The target was a bacterial nuclear transport factor 2 family protein.

Target sequence: MSNKEVAKKYIEFFCSGEIEKLSVLLSPDLFFSGTFFIFHSAKEYLDNLRKNPPEKCNHKIISITENEDSIAIFYEYQKPEKTLPVAQLFKIKNQKIQEVLLVFDGRVLT

Starting antibody Fv, with VH and VL each numbered sequentially: VH: QITLKESGPTLVKPTQTLTLTCTVSGFDMTTLIMNWIRQPPGKALEWLGVILQDDRKFYNAAFMSRLTITKDNSKNQVVLTMNNMDPVDTATYYCARQVVNQLFFYLAYWGQGTLVTVSS VL: DIQMTQSPSSLSASVGDRVTITCKASQDVLWFLAWYQQKPGKAPKLLIYDANDLLTGVPDRFSGSGYGTDFTFTISSLQPEDIATYFCQQYFYLPWTFGQGTKLEIK

The predicted pose of the binder on its target:
């Protein structure tokens, strides 16, 4: 499975609420940097996600761009009557996500 | 089961420093995101600031010059310090735990609140 | 700062009535809006987040709608225990800001 497919599966599993399938894609040493949170491990990230599971939603990939180090995916997070453009930058090694940067329009914690 | 409890109630004199402690039970401090919010009598709630799980802090600019929020994980405590108190700062002060999934968040867990009275 | 303006400031209704409260943001907040219930001497209780998502355990007579700047909170059939003050809150831009509240009373 390519690094691009790992990143796409991450988004798929998050939006479908399949937390345990999502967990398989993560390095134990994950660094997650988001608008609301920084997590310094997969355990921190997953503990939060299990306590507060995502609602099922659709997603629509807008663009995928990659270089030697990273994959950037722009997508719409879609709920009934609510859509949110989201960007995530992934660094993936050995089919495990090492780093995630999450960006979307919102100045909650900037 | 998570519980949050603010210290107090507290009476302070004008110009004094307020210190409030929020004691947390039944929740992992290393994942805790804690907000402080106050409500003056008969008025709207005012967001004061937040401390994240990694100790990053964001303060309401209106209070930033006199406000400090700290966390002591070994004591299960989040501490609010507000300098130079004035009678207009009389309010009920709440700590509230932020629940976050990477794309959404909400304040579902509140302490019962503590009255702070500022008078001579 | 984003101003949150609620209407009406107070409301009197009978048990079983449909109650509607509005909240207007001074700027676009997309769907980053919550509704709270507060009873005298108690902390606010979250009812609705993300404009229309009901918190687990909240009765389904409560609902929310809206996007952008104009939001509506509805109680489909008012119950005696719904006497409270209701607040909206935006969480799109810091500082997070709250509406001034709507005091709901039973006739």
């Amino acid at each position: 499975m390519s690094n691009k497919e790992v990143a796409k599966k991450y988004i798929e599993f998050f939006c479908s609420g399949e937390i345990e399938k999502l967990s398989v894609l993560l390095s134990p040493d994950l660094f997650f940097s988001g608008t609301f949170f920084i997590f310094h491990s997969a355990k921190e990230y997953l503990d939060n996600l299990r306590k507060n599971p995502p609602e099922k939603c659709n997603h629509k990939i807008i663009s995928i761009t990659e270089n030697e180090d990273s994959i950037a995916i722009f997508y719409e997070y879609q709920k009934p009557e609510k859509t949110l453009p989201v960007a995530q930058l992934f660094k993936i090694k050995n089919q495990k996500i090492q780093e995630v940067l999450l960006v979307f329009d919102g100045r909650v914690l900037t | 089961q998570i519980t949050l409890k603010e210290s107090g109630p507290t009476l302070v004199k004008p110009t004094q420093t307020l210190t409030l402690t929020c004691t947390v039970s039944g929740f992992d401090m290393t994942t805790l995101i804690m907000n402080w919010i106050r409500q003056p009598p008969g008025k709207a709630l005012e967001w004061l600031g937040v401390i994240l799980q990694d100790d990053r802090k964001f303060y309401n600019a209106a209070f930033m010059s006199r406000l400090t929020i700290t966390k002591d994980n070994s004591k299960n405590q989040v501490v609010l310090t507000m300098n130079n108190m004035d009678p207009v700062d009389t309010a009920t002060y709440y700590c509230a735990r932020q629940v976050v999934n990477q794309l959404f968040f909400y304040l579902a867990y509140w302490g019962q609140g503590t009255l702070v009275t500022v008078s001579s | 700062d984003i101003q949150m303006t609620q209407s009406p400031s107070s409301l009197s209704a009978s048990v079983g009535d449909r109650v509607t409260i509005t909240c207007k943001a001074s700027q676009d907040v997309l769907w980053f809006l919550a509704w709270y219930q507060q009873k005298p001497g108690k902390a606010p209780k979250l009812l609705i987040y993300d404009a229309n998502d009901l918190l687990t355990g909240v009765p389904d007579r409560f609902s929310g709608s809206g996007y952008g700047t104009d939001f509506t909170f509805t109680i489909s059939s008012l119950q005696p225990e719904d006497i409270a003050t209701y607040f909206c809150q935006q969480y799109f831009y810091l500082p997070w800001t709250f509406g001034q509240g709507t005091k709901l009373e039973i006739k």

Nothing was measured experimentally; all structures and binding effects were computational predictions.

The first candidate combined VL D53Y and VL Y91V. VL D53 formed salt bridges with target K79 and K82 but lay near the like-charged E55, while VL Y91 grazed target V108. Compared with the starting design, the pair produced equivalent predicted binding. The new tyrosine rested against target E55, so relief of repulsion may have offset the lost salt bridges. The starting design remained the baseline.

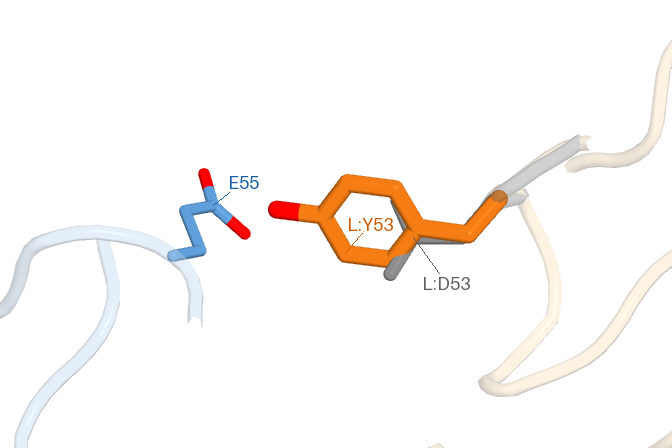
VL D53Y beside target E55, with the old binder overlaid on the new pose (old side chain gray, new orange, target blue). Only one of the repeated predictions is pictured each time, with dashes for its possible hydrogen bonds; only those that persist from model to model count as bonds in the text.

Next came VH V99R and VH L103F, both in CDR-H3. The valine touched target N52, and the leucine occupied a hydrophobic pocket of target F14, Y77, V86, L102 and F104. Incorporating both was predicted to boost affinity, and this candidate became the baseline. The arginine only brushed the target, whereas the phenylalanine kept the same pocket partners and plausibly filled their aromatic hollow more completely.

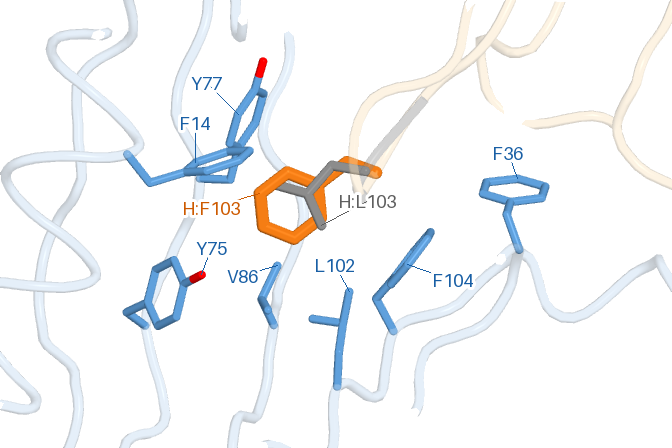
VH L103F among target F14, Y77, V86, L102 and F104.

VH A108D, at a position without stable target contact, was paired with VL W31F, whose tryptophan lay against target K82 and L84. Predicted binding persisted essentially unchanged, and neither replacement was kept. The aspartate found no partner, and the phenylalanine preserved both contacts, suggesting that a smaller ring sufficed.

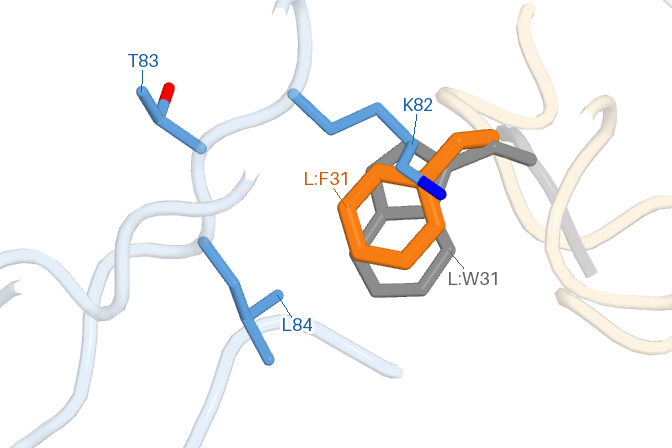
VL W31F near target K82, T83 and L84.

Another candidate carried VL D50G, D53N and L94D. In the baseline, both CDR-L2 aspartates engaged target K79 and K82, and the leucine touched target L109. Introducing the three lowered computed affinity, so they were dropped. The binder shifted, the new residues made only glancing contacts, and VL Y49 lost target E55. Removing the acidic partners of the lysines probably contributed, as may placing a charge at a hydrophobic contact.

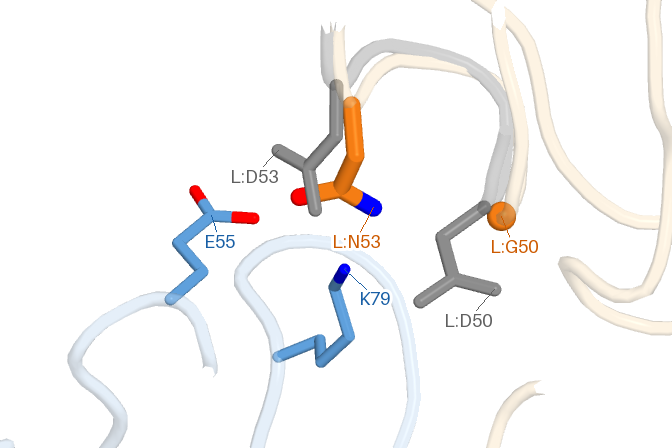
VL D50G and D53N near target E55 and K79, with the old binder overlaid on the new pose.

VH F103N and VL W31L replaced the ring in the pocket and the ring against target K82 and L84. Swapping them in left a far weaker predicted binder, and the baseline stood. No reliable pose emerged to explain this, although a small polar asparagine would be expected to suit the hydrophobic pocket poorly.

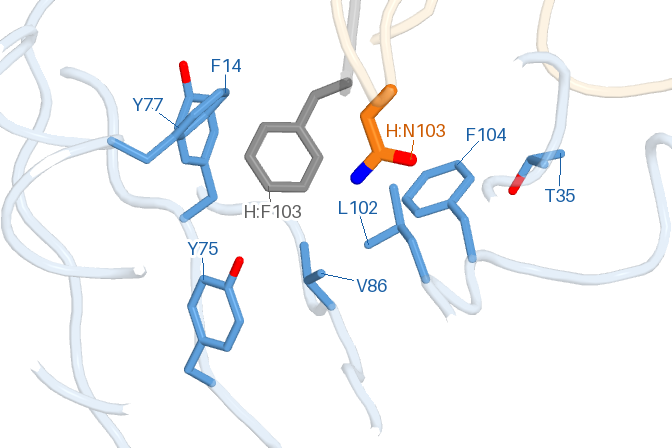
VH F103N with target F14, Y77, V86, L102 and F104.

VH R56I and VL Y49S altered a CDR-H2 arginine that touched target I38 and a framework tyrosine that lay against and hydrogen-bonded to target E55. Modelled affinity decreased sharply relative to the baseline, which was retained. The complex could not be placed with confidence, so the loss of either contact remained a possible cause.

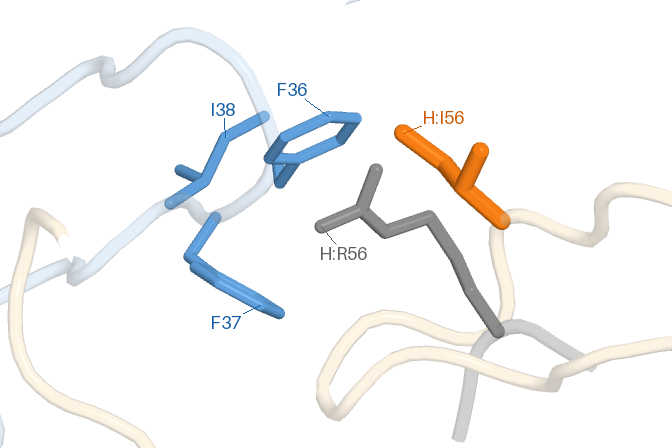
VH R56I with target F36, F37 and I38.

VH R99V restored valine where arginine skimmed target K51, N52 and P53, while VL L30R replaced a leucine touching target D105. Together they produced predicted binding equivalent to the baseline and were not adopted. The valine grazed target N52, and the new arginine formed a salt bridge with target D105, perhaps repaying little more than the cost of shedding water.

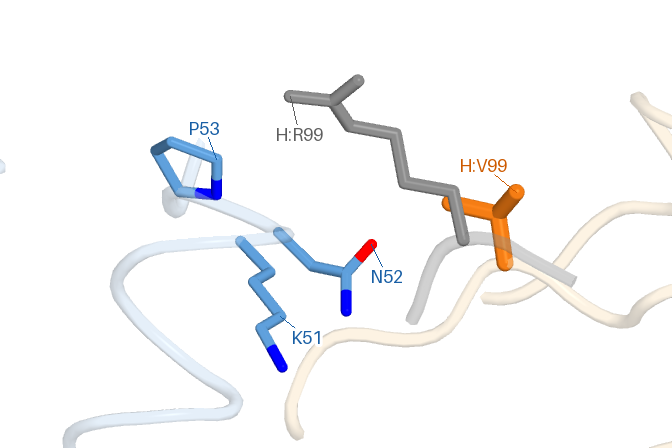
VH R99V beside target K51, N52 and P53.

In CDR-L3, VL Y91R and Y93R replaced one tyrosine with no consistent contact and another resting on target V108. Incorporating them did not appreciably alter computed affinity, and the baseline stayed. VL R91 scarcely reached target V108, and VL R93 approached the like-charged target R107, so neither charge appeared to find a useful partner.

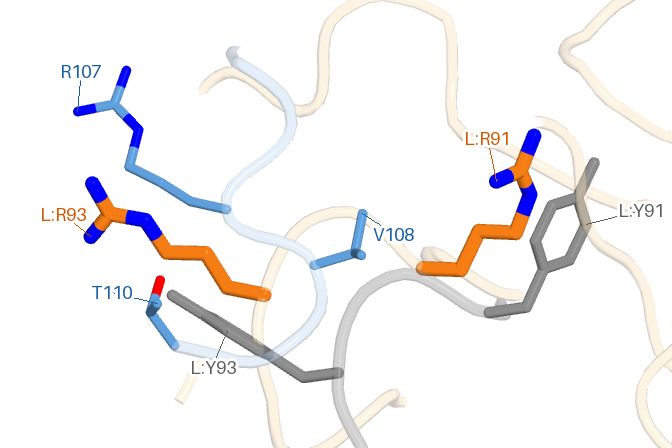
VL Y91R and Y93R near target R107, V108 and T110.

VH Q53L was tried with VL L30I. The glutamine touched target F37 and hydrogen-bonded to the I38 backbone; VL L30 touched target D105. For this candidate, predicted binding stayed about level, and it was set aside. VH L53 met target F37, F39 and N48, possibly trading a hydrogen bond for hydrophobic contact, while VL I30 hardly reached target D105.

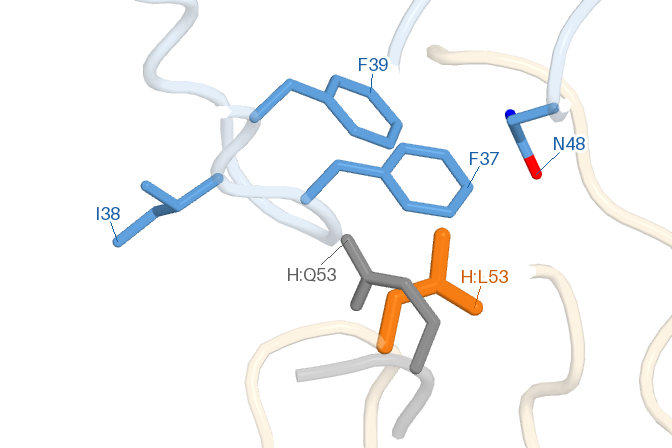
VH Q53L with target F37, I38, F39 and N48.

VH I33L, at a contact with target F37, accompanied another VH R99V reversion near target K51 to P53. Introducing them kept modelled affinity about the same, leaving the baseline in place. The leucine reached target F36 as well as F37, and the valine again skimmed N52. Both reversions hinted that VH L103F explained the earlier gain, though neither was tested alone.

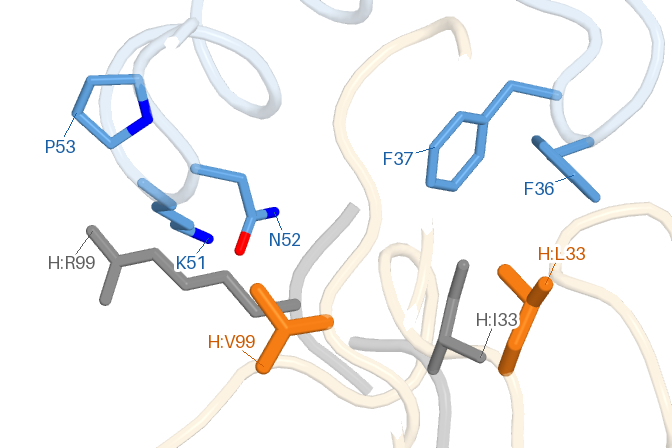
VH I33L and R99V with target F36, F37, K51, N52 and P53.

VH R56Y and VL Y49W revisited the contacts with target I38 and E55, respectively. Swapping in these aromatics left a much weaker predicted binder with no dependable pose, and they were discarded. Smaller and bulkier replacements had now both fared badly, suggesting that at least one position needed its original shape or polar group.

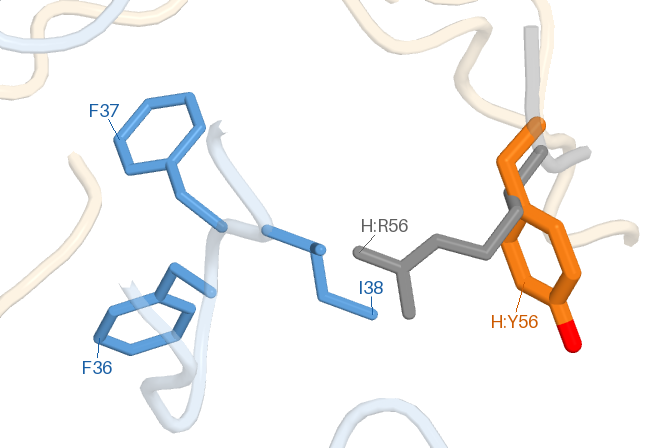
VH R56Y near target F36, F37 and I38, with the variant overlaid on the earlier pose.

VH F104Q replaced a CDR-H3 ring lying against target Y77, and VL L30I again changed the leucine on target D105. Predicted affinity increased, making this candidate the baseline. The glutamine hydrogen-bonded to target E55, while the isoleucine made only faint contacts. Nearby, VH R99 gained a hydrogen bond to the target P53 backbone, and the VH V100 backbone gained one to target N48. A polar side chain plausibly suited this acidic edge of the pocket, although its effect was not isolated.

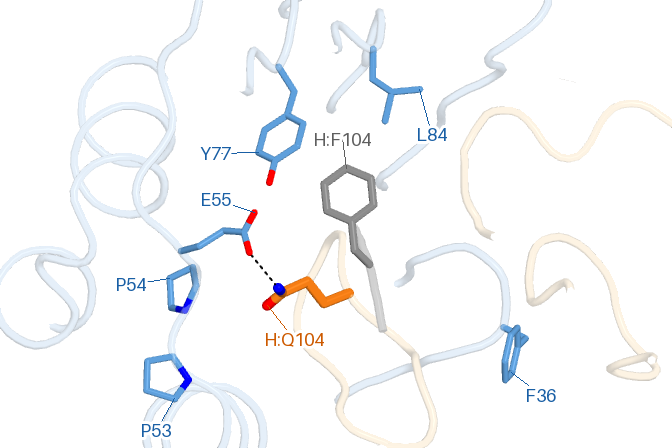
VH F104Q with target P53, P54, E55 and Y77.

VH F105M was combined with VL D50W. The phenylalanine touched target F104, while the aspartate paired with target K79 and made a backbone hydrogen bond to K82. Against the baseline, the replacements produced looser predicted binding and were rejected. The methionine met target F36 and V108 instead. The tryptophan kept the backbone bond and covered target Y77, K79 and L84, but the added packing apparently did not repay the lost salt bridge and aromatic contact.

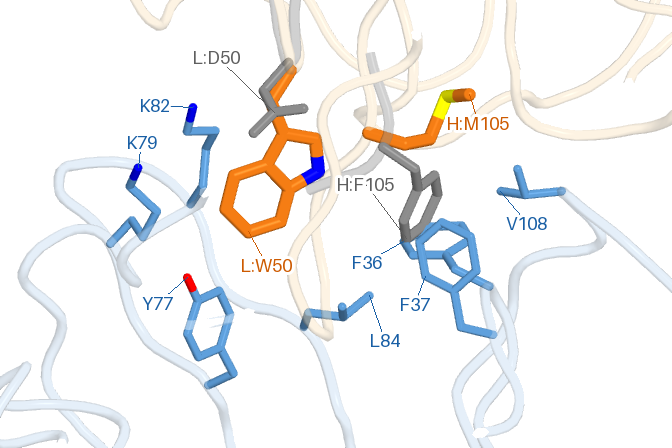
VL D50W and VH F105M with target F36, Y77, K79, K82, L84 and V108.

VH F105K changed the same ring on target F104, alongside VL D28E at a marginal contact with target R107. Incorporating them reduced computed affinity, so the baseline held. The lysine lay against target F36, and the glutamate had no lasting contact. As in the methionine candidate, VL W96 lost target F36, suggesting that the VH F105 ring helped organize this aromatic cluster.

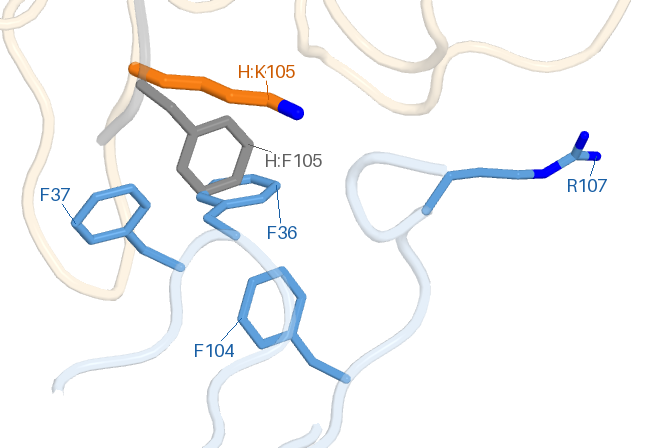
VH F105K with target F36, F37, F104 and R107.

VH R97Q and V100M followed. The arginine hydrogen-bonded to target N52; the valine touched target F37 and bonded through its backbone to N48 and N52. Binding was predicted to remain much the same, and neither was retained. The methionine added target F39, but both hydrogen bonds to target N52 disappeared, perhaps cancelling the benefit.

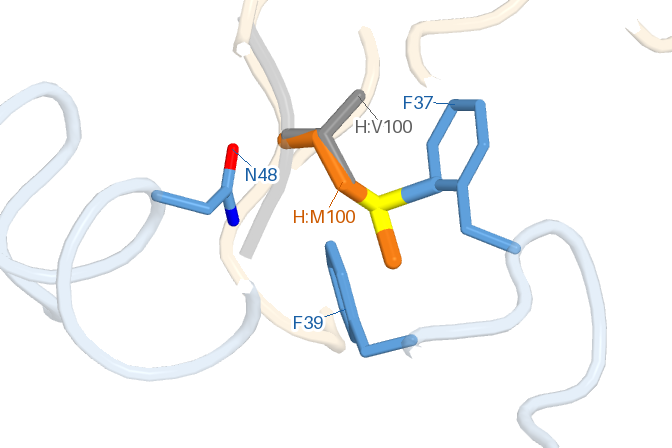
VH V100M beside target F37, F39 and N48.

A further candidate joined VH L32Y, VH I33N and VL W31F. The leucine lacked stable contact, the isoleucine touched target F37, and the tryptophan spanned target K82, T83 and L84. Introducing all three raised predicted affinity and set a new baseline. VH Y32 reached target N52, VH N33 hydrogen-bonded to the target F36 backbone, and VL F31 met target Y77, K82 and L84. VH D54 also gained a bond to the target I38 backbone. Since VL W31F had appeared in a neutral candidate, the CDR-H1 replacements seemed the likelier contributors.

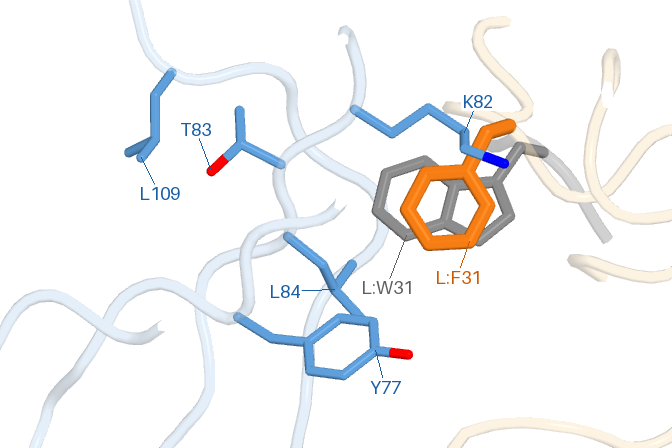
VL W31F with target Y77, K82, T83 and L84.

VH T31N replaced a threonine skimming target N48 and K51, and VH Q53L again removed the glutamine contacting target F37 and the I38 backbone. Swapping them in gave a stronger predicted binder, and both were kept. VH N31 lay against target K51 and made a backbone hydrogen bond to N52, while VH L53 settled on target F37 and F39. VH Q53L had earlier been part of a neutral pair, so the gain may have depended on the asparagine or on the remodelled CDR-H1.

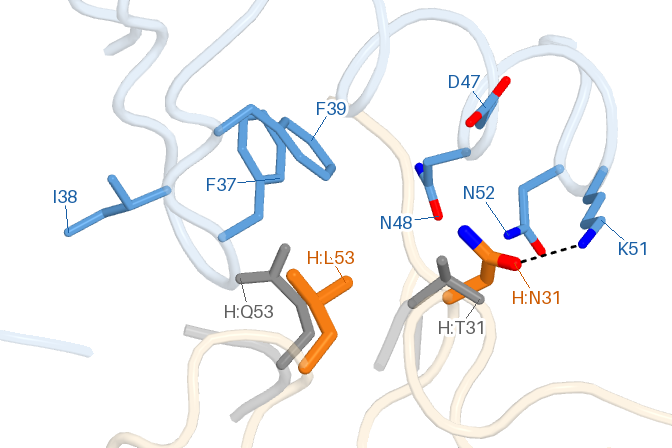
VH T31N and Q53L with target F37, I38, F39, K51 and N52.

This candidate was the best overall, with predicted binding far better than at the start. It carried VH T31N, L32Y, I33N, Q53L, V99R, L103F and F104Q, together with VL L30I and W31F.

Final sequence: VH: QITLKESGPTLVKPTQTLTLTCTVSGFDMTNYNMNWIRQPPGKALEWLGVILLDDRKFYNAAFMSRLTITKDNSKNQVVLTMNNMDPVDTATYYCARQRVNQFQFYLAYWGQGTLVTVSS VL: DIQMTQSPSSLSASVGDRVTITCKASQDVIFFLAWYQQKPGKAPKLLIYDANDLLTGVPDRFSGSGYGTDFTFTISSLQPEDIATYFCQQYFYLPWTFGQGTKLEIK

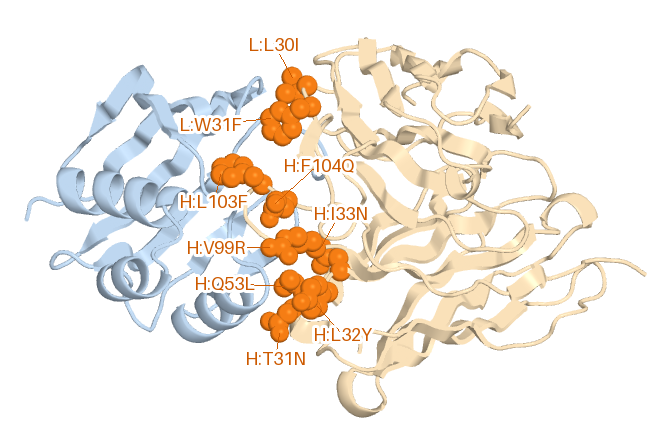
The final complex, with the target pale blue, the binder pale orange and side chains that differ from the start as orange spheres.

Overall, the predictions favored an aromatic core: phenylalanine at VH 103 in the pocket of target F14, Y77, V86, L102 and F104, and another at VH 105 against target F36 and F104. Beside them, VH Q102, which was never varied, hydrogen-bonded to target Y10 and Y45. Around this core, the favored designs placed glutamine at VH 104 by target E55, asparagine at VH 33 by the target F36 backbone, asparagine and tyrosine at VH 31 and 32 by target K51 and N52, and leucine at VH 53 on target F37 and F39. They also kept acidic CDR-L2 residues facing target K79 and K82, with VL D50 apparently less dispensable than VL D53.

The changes to avoid, each inferred from combined replacements, were a small polar residue at VH 103, a flexible chain at VH 105, loss of the VL D50 charge, and replacing VH R56 and VL Y49 together. Extra arginines in CDR-L1 and CDR-L3 brought no predicted advantage.